A phenylalanine sits in a loop of the target, a DUF3846 domain-containing protein, with a methionine and a valine just along the chain. Beside this nonpolar patch runs a helical stretch bearing two arginines and a glutamate. Together they form the site for a 90-residue minibinder.

Target sequence: MTKSNMVTMVTVKASGEIVEAEVAINNLRAFQTAVGGDIQVIPYCELFEHKDIIRKCIALCDEEGKLKGKPVNRTATAMWHRGLAERLGAFRMDVLVGDIAFVFGDPEIMAQF

Starting binder: NEISEEELEELFEKGDAEEIFDYIIKKYGIEYDSEDPIYQYFEELLLSLIDAAKALVKKSEEVKIKTLKWFKKNLKIIIEAMKEFKKKNQ

A model of the two together, with the target as the first chain:
């Protein structure tokens, strides 16, 4: 059997379009391209519903997205606020901007992230 | 004159996010300039919070009760921020 280094990346674009790809976990450029900049992990945004299954994920945004004036991502922002509410009973008066990449896969592979 | 948890429960069960947003804006008498980027920011923030609440209220009665309290509390914060912006900048 060939060892896998592949994870699923679902990009929720600020437009609302959803794009799915299989990417190698060590392909930093693929993650950077998906968010359009240097990546930043979004805290408390760790669950993604994919094909009716809740997956543990890592969510990535452009570290400089607000500085670049990227549009608000309403879908991703809602997912983030849902996570804050569920995990901490918390709220932050803040939004996510730009394209947001949700990355999930085999826990052993995801642990490399 | 505040929106009640009972009103929110009905809204989240019956309305889409835009209808809920419009109801809230009307309920609190918010006059905003839809062309102003700051009001657009508040609109996107509130719509995102509504979307989150709509998803959460479907999970269970226990989660719904907690979500309504959470939403009402944070709605008040957003509404106060919008009113303060109008007061200081228009």
């Amino acid at each position: 059997m060939t060892k896998s280094n592949m994870v699923t990346m679902v990009t929720v674009k600020a437009s609302g379009e959803i794009v799915e790809a299989e990417v190698a976990i060590n392909n930093l450029r693929a993650f950077q391209t998906a968010v359009g900049g240097d990546i930043q992990v979004i805290p408390y945004c760790e669950l993604f519903e994919h094909k009716d299954i809740i997956r543990k994920c890592i969510a990535l945004c452009d570290e400089e997205g607000k500085l670049k004036g990227k549009p608000v991502n309403r879908t991703a922002t809602a997912m983030w606020h849902r996570g804050l509410a569920e995990r901490l009973g918390a709220f932050r008066m803040d939004v996510l901007v730009g394209d947001i990449a949700f990355v999930f896969g085999d826990p052993e592979i995801m642990a490399q992230f | 004159n505040e929106i009640s948890e009972e009103e929110l429960e009905e809204l989240f069960e019956k309305g889409d996010a835009e209808e809920i947003f419009d109801y809230i804006i009307k309920k609190y008498g918010i006059e905003y300039d839809s062309e102003d980027p700051i009001y657009q920011y508040f609109e996107e923030l509130l719509l995102s919070l509504i979307d989150a609440a709509k998803a959460l209220v479907k999970k269970s009665e226990e989660v719904k009760i907690k979500t309504l309290k959470w939403f009402k509390k944070n709605l008040k914060i957003i509404i106060e921020a919008m009113k303060e912006f109008k007061k200081k900048n228009q």

All structures and binding effects here are model predictions, and experiments might show something different.

At the start, binder helix 3 supplies most of the interface. Its Tyr41, Leu45 and Leu49 cover the target's Phe91, Met93 and Val95, while its Asp51 and Lys59 form salt bridges with target Arg74 and Glu86, respectively. Binder helix 2 also reaches Arg74, through Glu18, and helix 4 lies against the loop. Each variant is made from the running best and compared with it.

What does A17V+I78K, in helices 2 and 4, do to the starting design? Predicted binding is greatly reduced. Binder Ala17 only grazes target Arg74, whereas Ile78 rests against target Phe91. The variant has no reliable bound pose, so its contacts are unknown. A charge beside the aromatic ring may be costly, but the two substitutions cannot be judged separately.

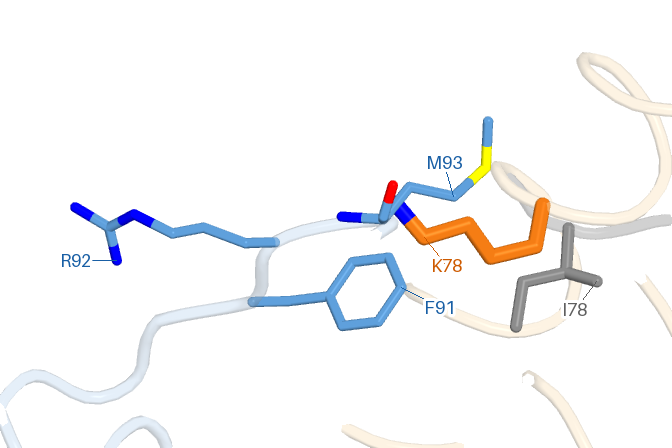
I78K is laid onto the earlier pose, with the old side chain in gray, the new one in orange, and target Phe91, Arg92 and Met93 in blue. Here and below, any dashes link polar atoms that lie close in one sampled model; the text goes by what most predictions agree on, which may be fewer bonds.

How does N74L, in helix 4, fare? It is computed to be strongly unfavorable. Binder Asn74 lies against target Phe91, and leucine might seem a natural partner for that ring, yet the variant cannot be placed with confidence. The original contact does not explain the loss.

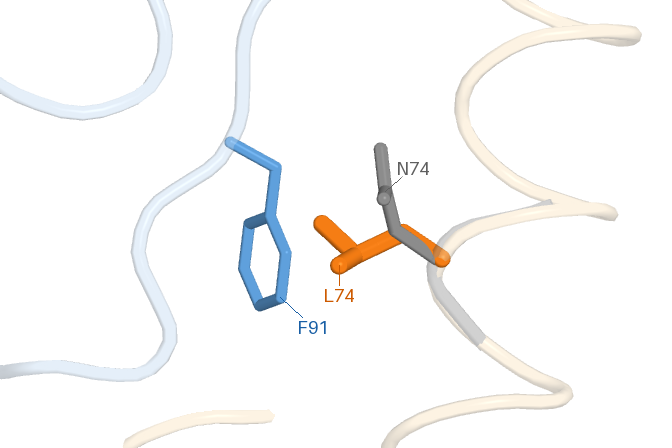
N74L is overlaid on the earlier pose beside target Phe91.

What about N74D at the same position? Predicted affinity is much lower, and no dependable pose emerges. Aspartate keeps roughly the shape of asparagine but replaces its neutral amide with a negative charge, which may be hard to accommodate against target Phe91.

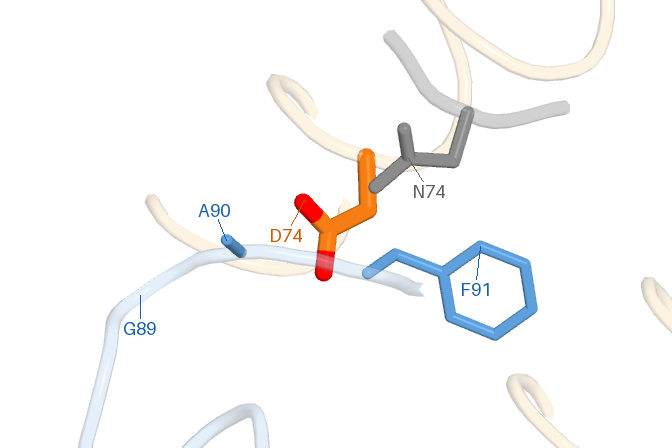
N74D is shown with target Gly89, Ala90 and Phe91.

Does F85Y, near the end of helix 4, make a difference? This variant is expected to be a far weaker binder. Binder Phe85 has no consistent contact with the target, and the tyrosine version has no trustworthy pose. The added hydroxyl might disturb the binder's own packing, but the interface offers no explanation.

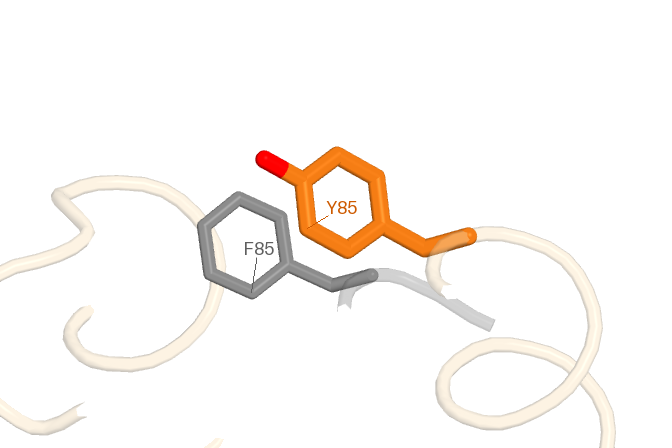
F85Y is shown with no target residue near enough to draw.

What happens with L45K in helix 3? Predicted binding is sharply reduced. Binder Leu45 nestles among target Phe91, Met93 and Val95, while the variant's placement is uncertain. Lysine would probably have to shed water from its charged tip to sit among these nonpolar side chains.

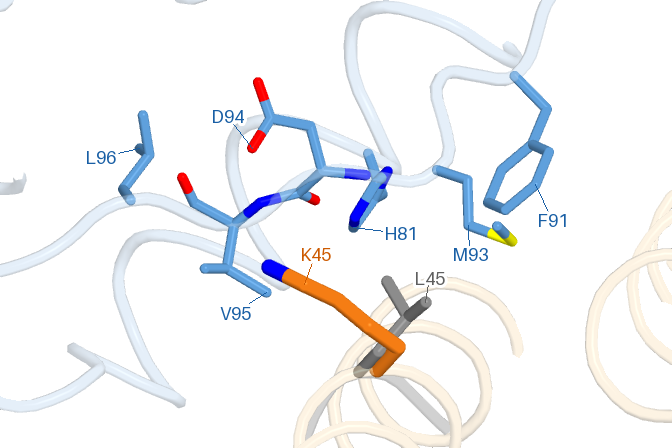
L45K is set on the earlier pose, with target residues including Phe91, Met93 and Val95.

And what if the substitution is L45Y? It too is computed to be highly unfavorable, leaving no credible pose. Tyrosine is uncharged, but it is bulkier and more rigid than leucine and ends in a hydroxyl. The patch around target Met93 and Val95 may therefore be selective about shape as well as polarity.

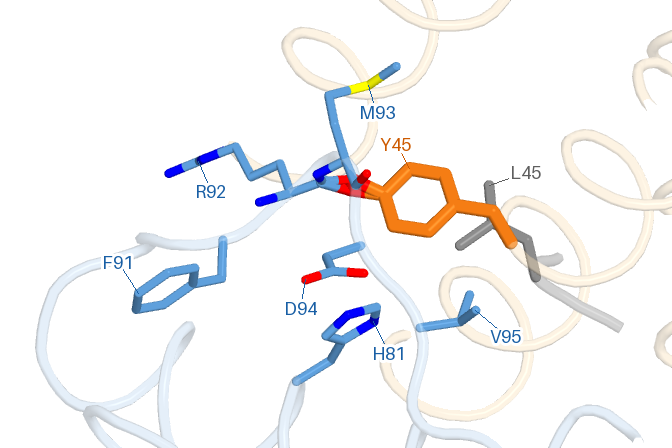
L45Y appears with target His81 and the loop from Phe91 to Val95.

How does L49Q, one turn along helix 3, compare? Predicted affinity is lower. Like the leucine, binder Gln49 touches target His81 and Phe91, and it adds a hydrogen bond to the backbone of Arg92. Elsewhere, binder Ser48 loses target Ala78, Trp70 loses its hydrogen bond to target Ala90, and Ile78 moves from target Phe91 to Met93. The new bond apparently does not repay these changes and the cost of burying a polar group.

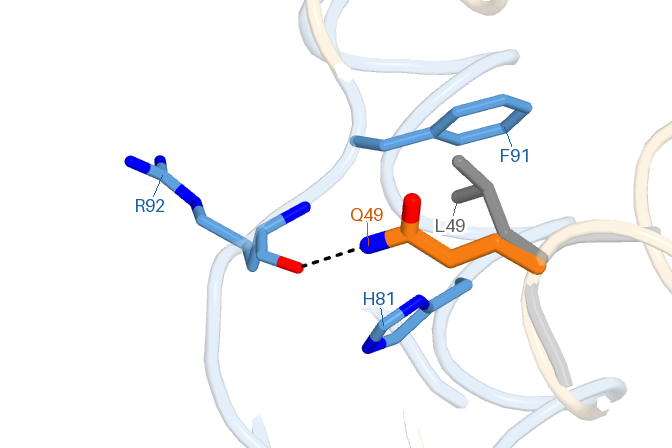
L49Q is shown with target His81, Phe91 and Arg92.

What follows from W70I in helix 4? Predicted binding is improved, and this variant becomes the running best. Binder Trp70 touches target Ala85 and hydrogen bonds to the Ala90 backbone, whereas Ile70 lies along Gly89, Ala90 and Phe91. Binder Ala52, Leu56 and Phe71 all gain contact with Phe91, although Ile78 loses it and Ala81 loses target Met93. The smaller side chain plausibly lets the target's ring settle between helices 3 and 4.

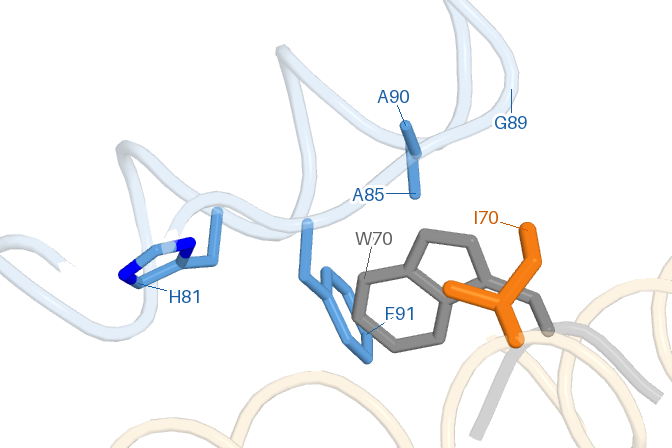
W70I is shown with target His81, Ala85, Gly89, Ala90 and Phe91.

With Ile70 in place, what does A17L+F71Y do in helices 2 and 4? The result is expected to be a much weaker binder, and its pose is unresolved. In the running best, Ala17 just brushes target Arg74 and Phe71 meets target Phe91. A hydroxyl near that ring or extra bulk at position 17 could be responsible, as could both.

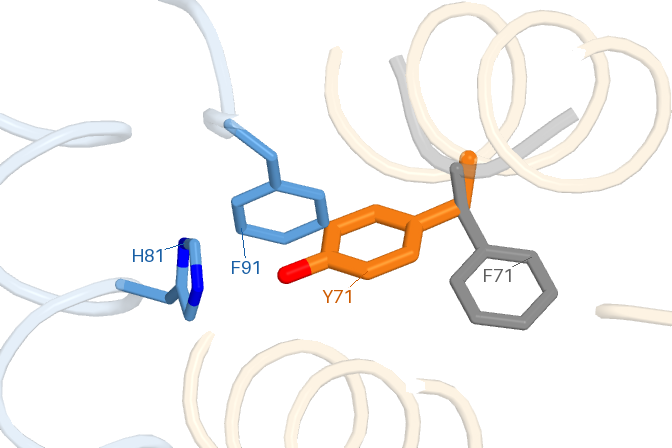
F71Y is laid onto the earlier pose near target His81 and Phe91.

How does N74L behave alongside Ile70? Predicted affinity is again far lower. Binder Asn74 still contacts target Phe91 in the running best, and the leucine variant again has no reliable placement, so the cause remains unclear.

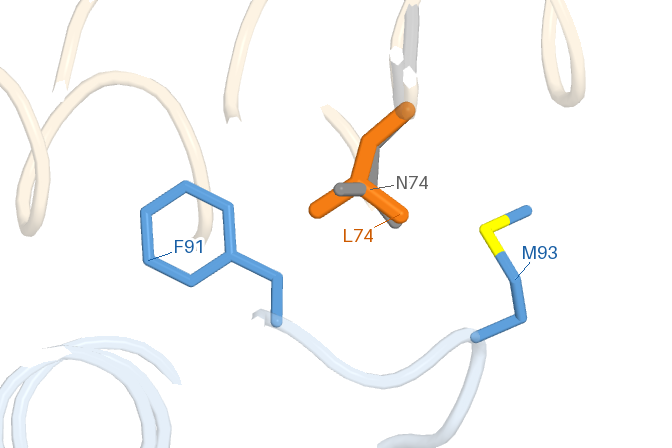
N74L is overlaid on the earlier pose with target Phe91 and Met93.

What is the effect of L45M+I70F, spanning helices 3 and 4? The pair is computed to be very unfavorable. Binder Leu45 covers target Met93 and Val95, and Ile70 lines Gly89 through Phe91, but the new contacts cannot be established. Both replacements are nonpolar, which suggests a problem of fit at one position or both.

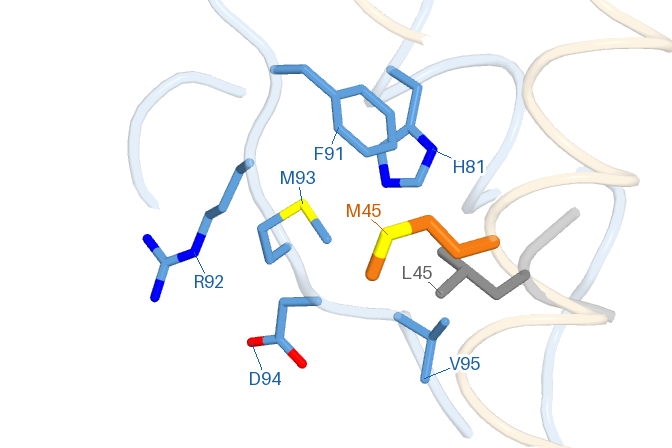
L45M is shown with target His81 and the loop from Phe91 to Val95.

What comes of E44Q in helix 3? Predicted affinity is higher, and Gln44 joins Ile70 in the running best. Glutamate and glutamine both rest on target Val72, so the contacts alone do not explain the gain. A neutral amide may simply be easier than a carboxylate to hold against a nonpolar side chain.

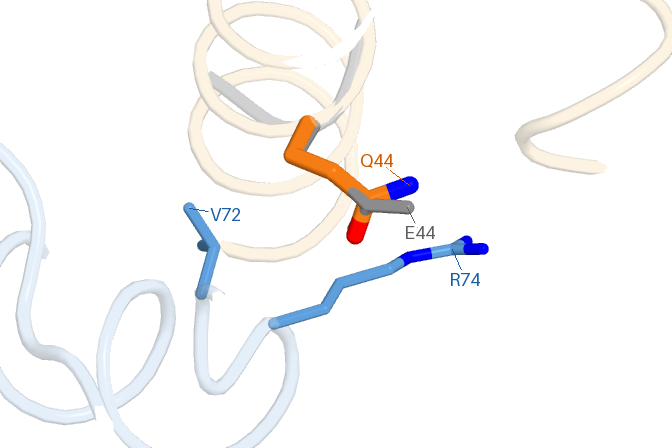
E44Q is shown with target Val72 and Arg74.

What does N74L do once Gln44 is present? Predicted binding is essentially unchanged, and the running best keeps Asn74. Where asparagine touches target Phe91, leucine also reaches Arg92 and Met93. Binder Phe42 gains contact with Met93 while Ile77 and Ile78 lose it, so the changes may cancel. Only E44Q separates this variant from the previous N74L variant, which shows how much a prediction can depend on the rest of the sequence.

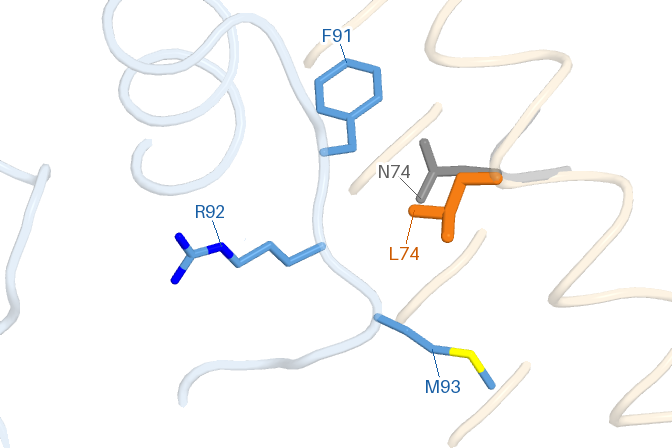
N74L appears with target Phe91, Arg92 and Met93.

How does Y41W+I77Q, in helices 3 and 4, turn out? It is expected to be a stronger binder, and both substitutions enter the running best. The partners stay the same, with binder residue 41 on target Val95 and residue 77 on target Met93. Tryptophan may cover the valine more fully, and glutamine may touch the methionine while turning its amide toward water, but neither can be credited alone.

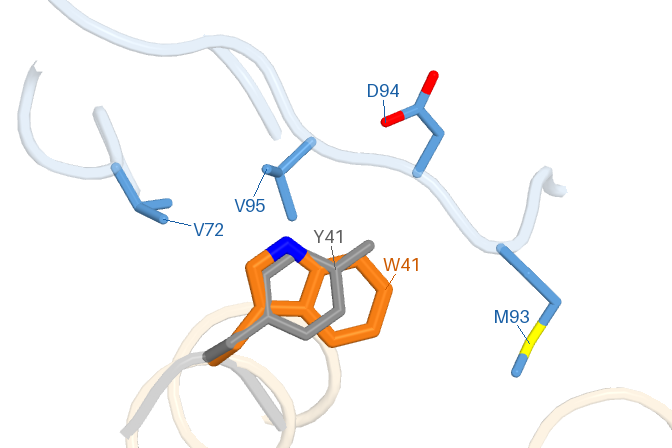
Y41W is shown with target Val72, Met93, Asp94 and Val95.

What happens when helix 3 carries W41T+S48Q? Predicted binding is greatly reduced, with no convincing pose. In the running best, Trp41 covers target Val95, while Ser48 sits against target Thr77 and hydrogen bonds to the Arg74 backbone. Threonine could leave the valine uncovered, and glutamine could be too long for the serine's place.

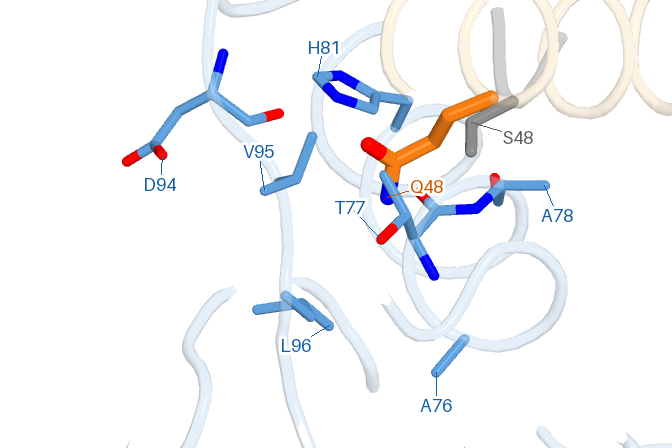
S48Q is set on the earlier pose, with target residues including Thr77, Ala78 and His81.

What about S48H on its own? It is computed to be strongly unfavorable, and the bound arrangement is uncertain. Serine's short reach to the backbone of target Arg74 implies a close approach between the helices. A histidine ring probably crowds that gap, an inference that also fits the variant containing Gln48.

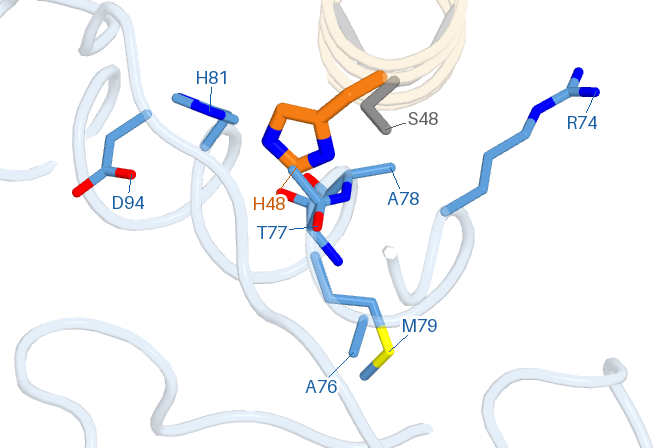
S48H is laid onto the earlier pose, with target residues including Arg74, Thr77, Ala78 and His81.

How does A52Y+A55E, further along helix 3, fare? Predicted affinity is much lower. Binder Ala52 tucks against target Ala78, His81 and Phe91, and Ala55 touches target Arg82. Glutamate could in principle pair with that arginine, while tyrosine may not fit the alanine's space. With no dependable pose and two changes at once, crowding is only a plausible reading.

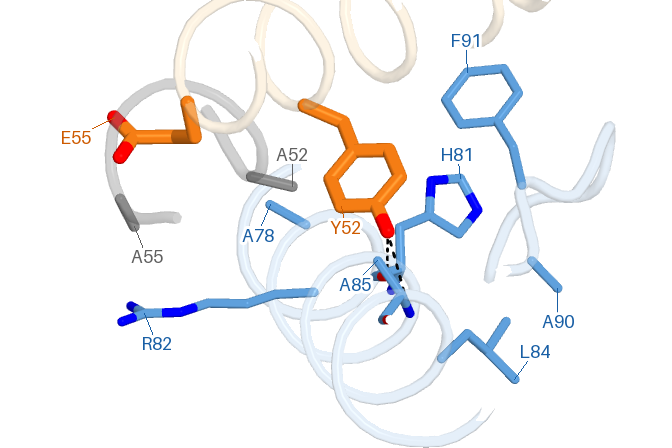
A52Y+A55E is shown with target residues including Ala78, His81, Arg82 and Phe91.

What does E18Y+I70Y do in helices 2 and 4? The variant is expected to be a far weaker binder. The salt bridge from binder Glu18 to target Arg74 gives way to a glancing tyrosine contact. Binder Tyr70 keeps target Gly89 and Phe91 but loses Ala90, and Ala52 gains target Arg82. The lost charge pair and the return of a large ring at position 70 may both contribute.

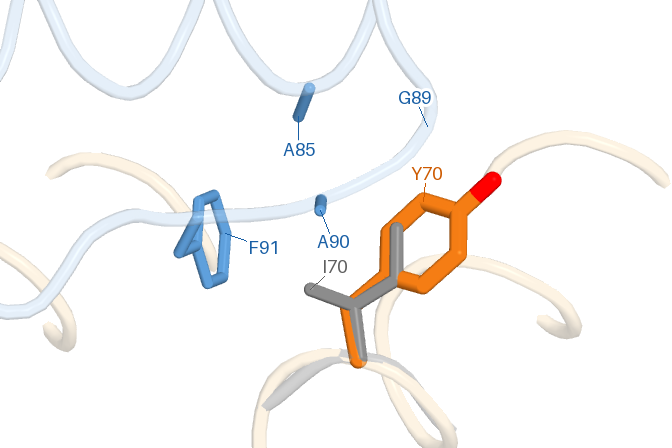
I70Y is shown with target Ala85, Gly89, Ala90 and Phe91.

The best design overall carries Y41W+E44Q+W70I+I77Q. Its predicted binding is greatly improved over the start, and its interface is modelled with confidence.

Final binder: NEISEEELEELFEKGDAEEIFDYIIKKYGIEYDSEDPIYQWFEQLLLSLIDAAKALVKKSEEVKIKTLKIFKKNLKQIIEAMKEFKKKNQ

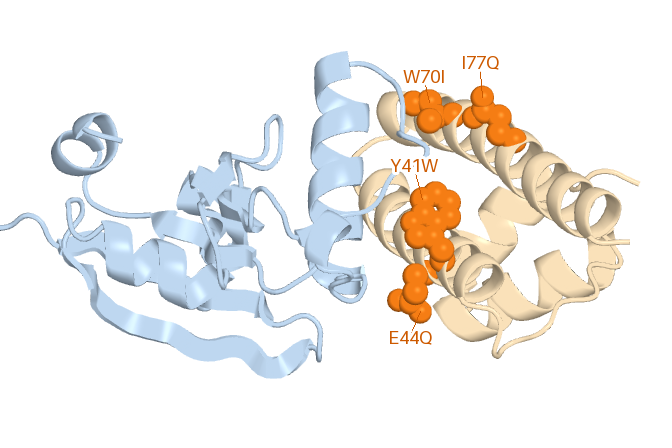
The whole final complex has the target in pale blue and the binder in pale orange, with side chains that differ from the start as orange spheres.

For this target, the predictions favor a closely fitted, mostly nonpolar surround for Phe91, built from binder Leu49, Ala52, Leu56, Ile70 and Phe71, with neutral Asn74 alongside. Isoleucine is preferred to tryptophan at position 70. Target Met93 and Val95 are covered by binder Leu45, Ile78 and the jointly introduced Trp41 and Gln77, while target Val72 is better matched by glutamine than glutamate at position 44. Along the target's helical stretch, the favored design keeps Ser48, Ala52 and Ala55 small, offers Glu18 and Asp51 to target Arg74, and pairs Lys59 with target Glu86.

The predictions argue against lysine or tyrosine at binder position 45, glutamine at 49, aspartate at 74, bulk at 48, and tyrosine at 85, even though that position has no steady target contact. Leucine at 74 is at best neutral. Large rings at 52 and 70 also look risky, though much of that evidence comes from paired substitutions. In short, the predictions favor well-fitted, uncharged side chains against the loop, small ones where the helices meet, and complementary charges at target Arg74 and Glu86.